Single-residue variants of a minibinder against a Devosiaceae response regulator domain

The target is a response regulatory domain-containing protein from Devosiaceae, modelled with this sequence: MSTKPRILVVEDQPLLLLDLIDQLAELDFDTMPASNARVAAHMLDGNIDALITDIELGSGPTGLTLARLAAARRPGLPIVVVSGGVTPSHRDLPPGAVFVPKPYRLEELLDALERQAVAHAA

The starting design is a 68-residue minibinder: MSPEEARRRLEEALRVYQAELARIERGEEPKGQLPIELGNGTSAMIAGIGRDDVIEYIAKLRELLAAL

Structure prediction before any mutation:
């Protein structure tokens, strides 16, 4: 449409990052890729409309730490947290954030973001 | 993506990050973001580019290339 949603995508594994941003770009999303939570935290105040982050980001803060910071800094920001190795408890997620286990389909990530946006506007 | 495309893209990323490490080691200021090729022929910018981040990402790129 006239405005592209811009998604902050945080993944430390290069091939996984490439694959996800490729798929999003094919659907005409803008992406802001980051390979760690430290850098992504600085991007939270920028012009972003959603966050997708892996929980396991190698060294440094986890994606759960990033998601909690994002919810505090940007109330209502749609947040999806993904992982193949760790399943967060409900208490570990910031309010409204959605966990999607790996392997996922792109549609699952997008549905999760869209449902958060609708719920927040209500 | 195919293994051949993955190898090409990982090798280009490695070249970009190695050049940035060389700049930083000469005392130049980190760029703070570096280009990454997208499948549609355009580029995005990966943020997060201090010396330790560049070294870590180079190591991951080399590990992936060795596995292909």
């Amino acid at each position: 449409m006239s405005t592209k949603p811009r998604i902050l995508v945080v993944e430390d594994q290069p091939l996984l990052l490439l694959d996800l941003i490729d798929q999003l770009a094919e659907l005409d999303f803008d992406t802001m890729p980051a390979s760690n939570a430290r850098v992504a935290a600085h991007m939270l105040d920028g012009n972003i409309d959603a966050l997708i982050t892996d929980i396991e980001l190698g060294s440094g803060p986890t994606g759960l730490t990033l998601a909690r910071l994002a919810a505090a800094r940007r109330p209502g920001l749609p947040i999806v947290v993904v992982s193949g190795g760790v399943t967060p408890s409900h208490r570990d997620l910031p309010p409204g954030a959605v966990f999607v286990p790996k392997p996922y389909r792109l549609e699952e990530l997008l549905d999760a973001l869209e449902r958060q946006a609708v719920a927040h506007a209500a | 993506m195919s293994p051949e495309e993955a190898r090409r893209r990982l090798e280009e990323a490695l070249r970009v990050y190695q050049a940035e490490l060389a700049r930083i080691e000469r005392g130049e200021e980190p760029k703070g973001q570096l280009p990454i090729e997208l499948g549609n022929g355009t580029s995005a910018m990966i943020a997060g580019i201090g010396r330790d981040d560049v070294i870590e990402y180079i190591a991951k790129l080399r590990e992936l290339l060795a596995a292909l």

The site on the target includes a helical patch with nonpolar P14, L15, L18 and I21, flanked by acidic D12 and D22. It continues across a strand carrying P33, through loop residues S35 and N36, to a helix bearing R38, V39, H42 and M43. The binder meets this surface with two helices, two strands and their connecting loops.

All structures and binding effects described here are computed, not measured. Each variant makes one change to the working design, meaning the best binder so far, and is compared with it.

When A47R is applied, binding is predicted to weaken. A47, on the binder's second strand, makes a backbone-to-backbone hydrogen bond with target P33 and rests against target M43. With arginine there, the binder cannot be placed reliably on the target, which suggests that a long, charged side chain does not fit.

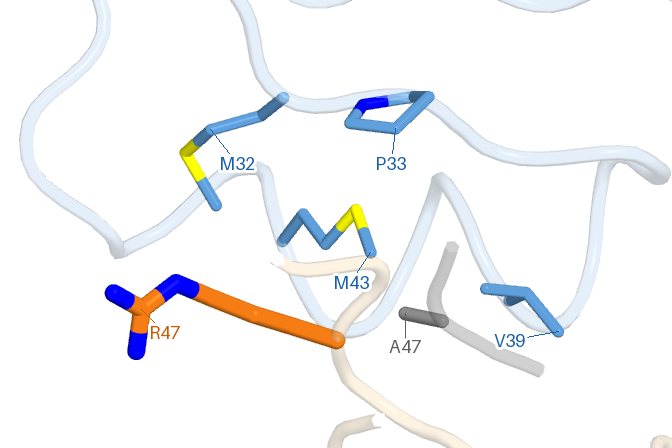
A47R with target M32, P33, V39 and M43, showing the old side chain in gray, the new one in orange and target residues in blue. In every panel, a dashed line is a polar contact in that particular model; the text follows the consensus of the predictions, so the two can differ.

The bottom line on A47G is that predicted binding stays about the same. Glycine loses the hydrogen bond to target P33 and only brushes target V39 and M43. Taken with the arginine result, this suggests that staying small matters more here than those particular contacts. The working design keeps alanine.

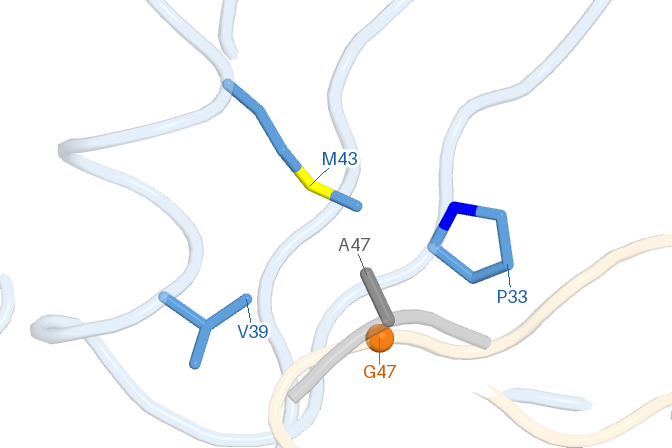
A47G with target P33, V39 and M43.

For E20H, predicted affinity is compromised. E20, on the binder's first helix, has no lasting contact with the target, yet the histidine variant has no dependable bound arrangement. The contacts do not explain this result.

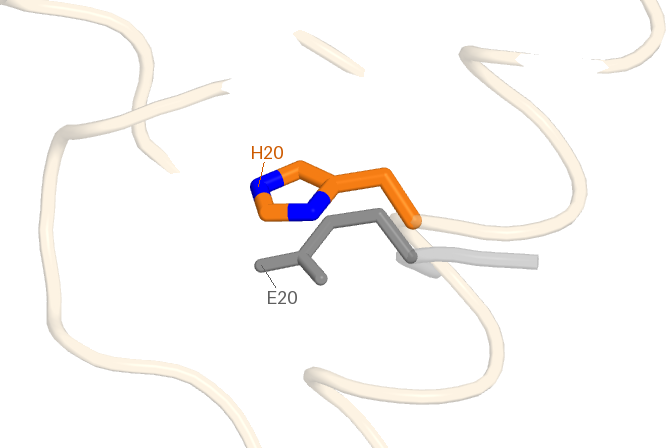
E20H laid onto the working design's pose, with no target residue near enough to draw.

Binding to the target after G39A is predicted to improve. The backbone of this binder loop residue hydrogen-bonds to target D22, and alanine keeps that bond while also packing against D22. Its methyl group probably adds a little buried surface, and may also restrain a loop that glycine leaves flexible. G39A joins the working design.

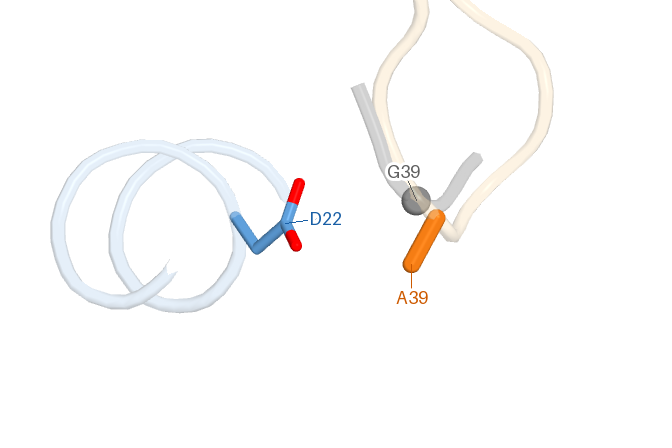
G39A with target D22.

The modelled complex bearing I49Y is about as tight as that of the working design. In this design, binder loop residue I49 makes no consistent target contact, whereas tyrosine lies against target V39. Binder K60 and L64 also gain packing against target D12 and L15, respectively. Added contacts do not always make a better design, and isoleucine stays.

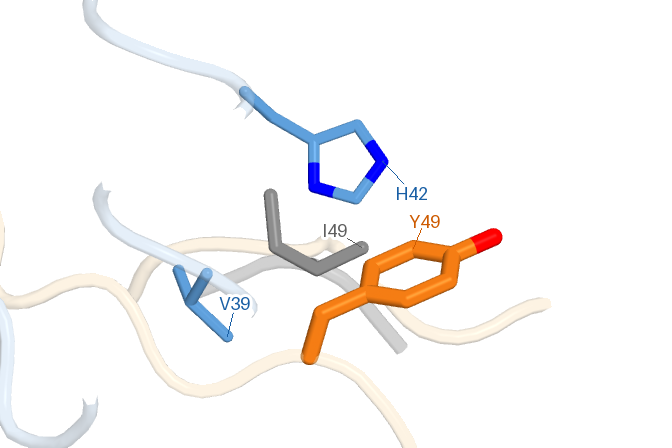
I49Y with target V39 and H42.

When I46Q is applied, binding is expected to strengthen greatly. Both side chains lie against target P33 from the binder's second strand. The difference appears at binder K60, which gives up its salt bridge with target D12 and gains a hydrogen bond to the backbone of target S35. A polar glutamine may suit the neighborhood of S35 better than isoleucine and favor this rearrangement. I46Q is carried forward alongside G39A.

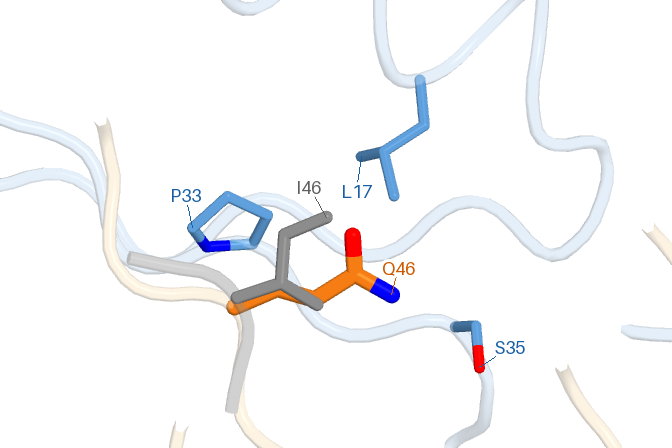
I46Q with target L17, P33 and S35.

The verdict on I49N is far poorer predicted binding. In the current working design, I49 sits against target V39 and H42, and with asparagine no reliable complex emerges. Since tyrosine was tolerated earlier, the position seems to need a sizeable side chain with nonpolar surface, which small, polar asparagine lacks.

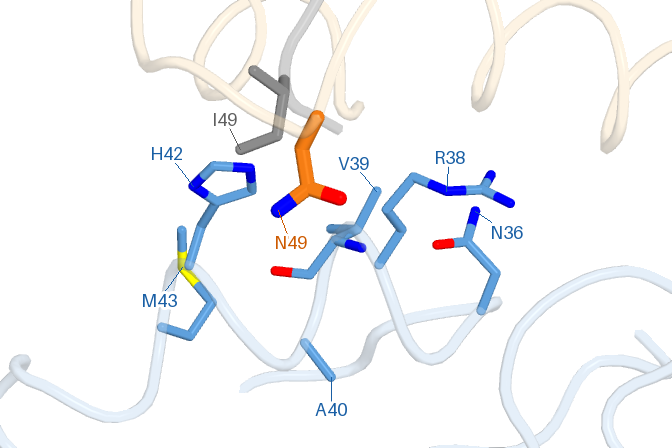
I49N laid onto the working design's pose, with target N36, R38, V39, A40, H42 and M43.

For E37H, computed affinity drops. Either residue, on the binder's first strand, only grazes target L18. Elsewhere, binder Q46 gains packing on target A34 and hydrogen bonds to target S35. However, binder A39 and I49 lose their packing on target D22 and H42, and binder A47 loses its backbone bond to target P33. The change seems to shift how the binder sits, at a net cost.

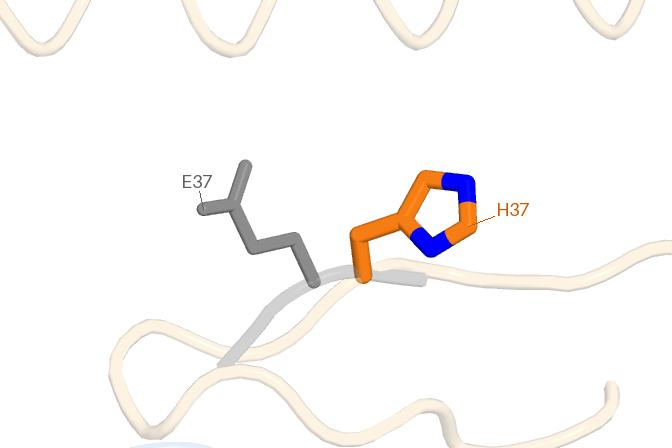
E37H, with no target residue near enough to draw.

Binding after G48Y is predicted to be stronger. At this binder loop position, tyrosine only skims target V39, as glycine does, and binder I36 loses its packing against target I21. These contacts do not account for the gain, though replacing a flexible glycine might steady the loop. G48Y enters the working design, joining G39A and I46Q.

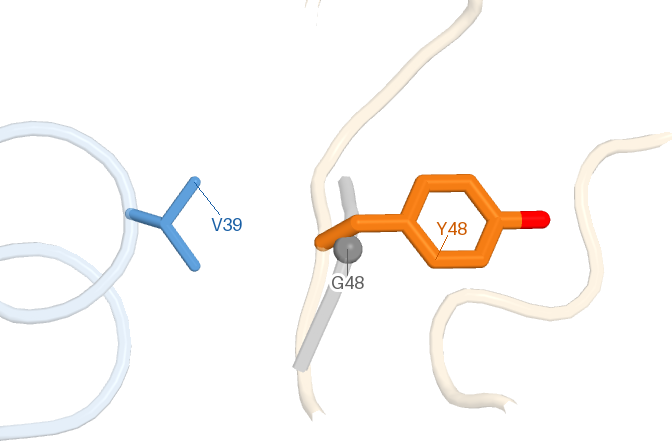
G48Y with target V39.

The complex bearing E56K is predicted to be far looser. E56, on the binder's second helix, lightly touches target N36 and S59 in the working design, while lysine finds no steady partner. Binder D53 also loses its packing on target V39, and binder K60 its bond to the target S35 backbone. One possible cause is repulsion between the new positive charge and K60, a helical turn away.

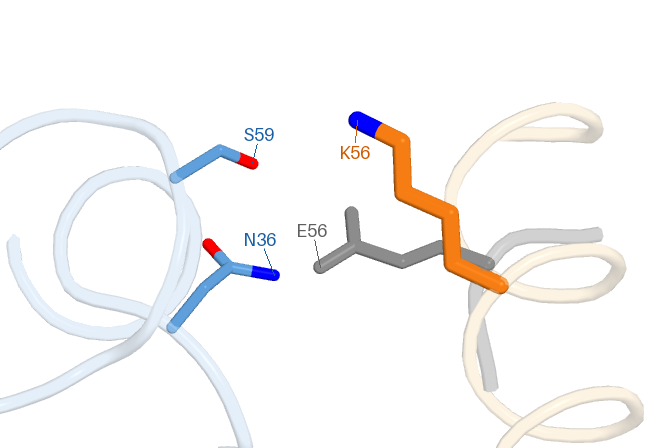
E56K with target N36 and S59.

When Q46V is applied, modelled binding weakens. Valine still meets target P33, binder I36 gains packing on target L18, and binder E56 gains a hydrogen bond to target S59. But binder K60 returns to its salt bridge with target D12 and leaves the target S35 backbone. Valine and isoleucine, both branched and nonpolar, thus give the same K60 arrangement, supporting the idea that glutamine helps by favoring the other one.

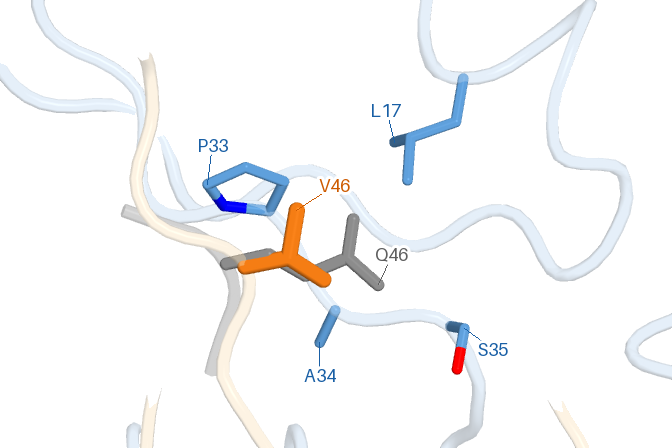
Q46V with target L17, P33, A34 and S35.

The bottom line on K60A is poorer predicted binding. From the binder's second helix, lysine lies along target D12 and P14 and reaches the backbone of target S35. Alanine retains only the P14 contact, and a new hydrogen bond from binder E56 to target N36 apparently cannot compensate. Both the length and the polar tip of lysine probably matter.

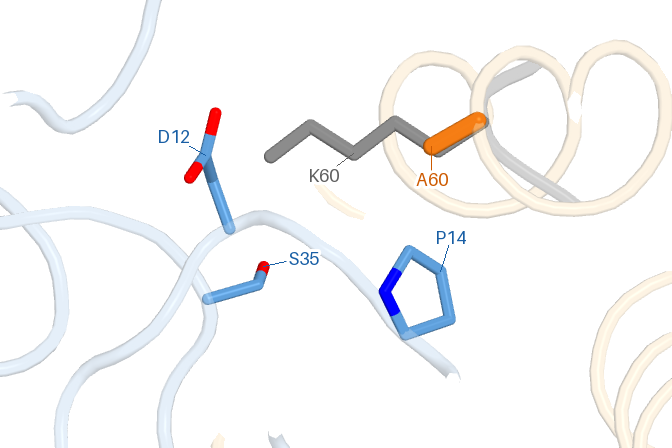
K60A with target D12, P14 and S35.

For D53E, expected affinity is reduced. Both acids, on the binder's second helix, form a salt bridge with target R38 and touch target V39, so the contacts leave the loss unexplained. Glutamate's extra methylene may make the same pairing harder to hold.

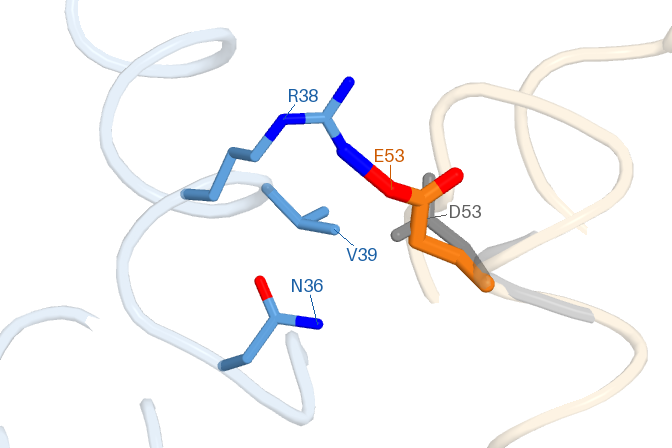
D53E with target N36, R38 and V39.

Binding after E37L is predicted to be essentially unchanged. Leucine gives up glutamate's faint contact with target L18, while binder L64 picks up packing on target L15. The negative charge at position 37 therefore looks dispensable, and its removal is unlikely to explain the histidine result. The working design retains E37.

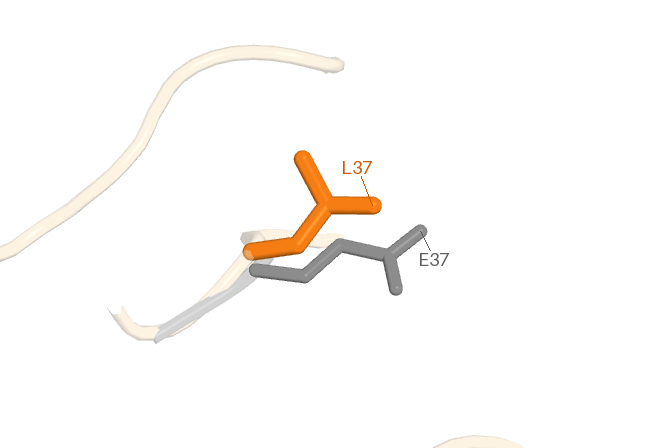
E37L, with no target residue near enough to draw.

The complex bearing L38N is expected to be much looser. L38, on the binder's first strand, nestles against target I21. Asparagine contacts target A25 instead, and binder K60 loses its bond to the target S35 backbone. A polar amide is probably a poor substitute in a hydrophobic pairing of leucine with isoleucine.

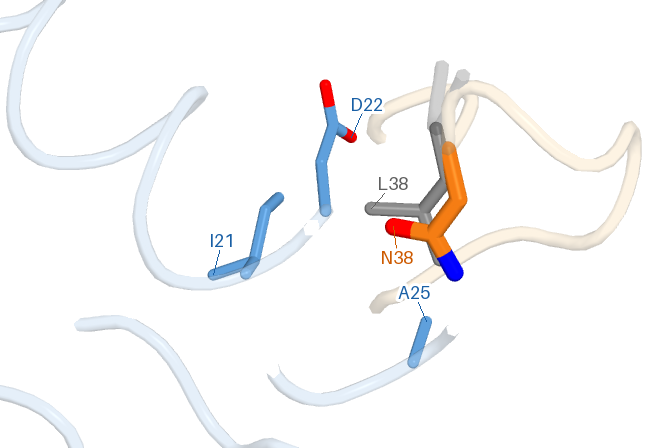
L38N with target I21, D22 and A25.

When R9H is applied, binding is predicted to weaken sharply. R9, on the binder's first helix, both packs against target L18 and forms a salt bridge with target D22. The histidine variant yields no trustworthy placement on the target. Being shorter and mostly uncharged at neutral pH, histidine probably cannot fill that double role.

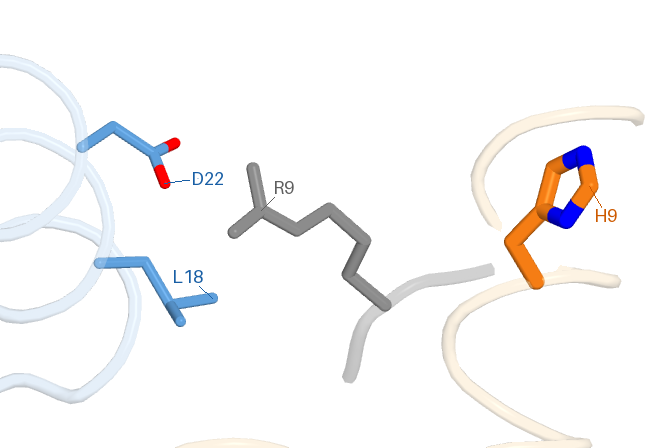
R9H laid onto the working design's pose, with target L18 and D22.

The verdict on Y57G is weaker computed binding. Y57, on the binder's second helix, covers target P14 and S35, while glycine holds no contact. Binder D53 also loses its packing on target V39, as does binder K60 on target D12 and P14. The ring may brace its neighbors, and glycine may also loosen the helix.

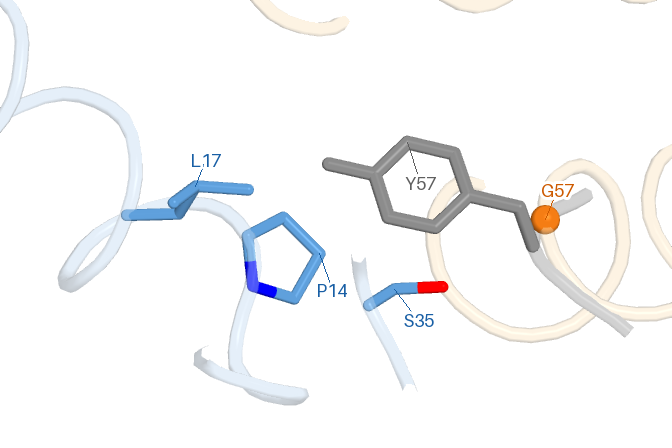
Y57G with target P14, L17 and S35.

The best design overall carries G39A, I46Q and G48Y. It is predicted to bind far better than the starting design, and its interface is modelled with confidence.

Its sequence is: MSPEEARRRLEEALRVYQAELARIERGEEPKGQLPIELANGTSAMQAYIGRDDVIEYIAKLRELLAAL

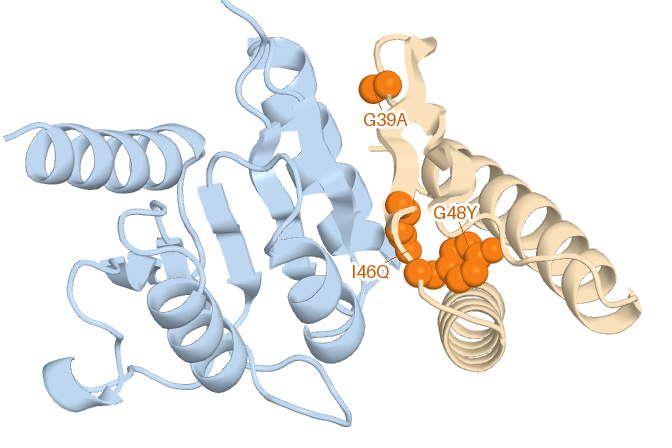
The whole final complex, with the target in pale blue, the binder in pale orange and the side chains changed by G39A, I46Q and G48Y as orange spheres.

The predictions favor a binder that covers this target's nonpolar patches and pairs with the charges beside them. At target L18, I21 and D22, that means a long, positive R9, a hydrophobic L38 and alanine over glycine at binder position 39. Along target P33, they favor glutamine over branched nonpolar residues at binder position 46, and a small residue at 47. In the following binder loop, tyrosine is preferred to glycine at 48, for unclear reasons, and 49 calls for nonpolar bulk toward target V39.

On the binder's second helix, the favored residues are a short acidic D53 for target R38, glutamate over lysine at 56, an aromatic Y57 over target P14, and K60 reaching the target S35 backbone. Binder L10, A44, L61 and L64 supply further nonpolar packing, though no variant tests them. The predictions argue most strongly against asparagine at binder positions 38 and 49, histidine at 9 and charge reversal at 56. They also disfavor arginine at 47, lengthening 53, trimming 57 or 60, and histidine at 20 or 37, even though those last two positions have little or no contact with the target.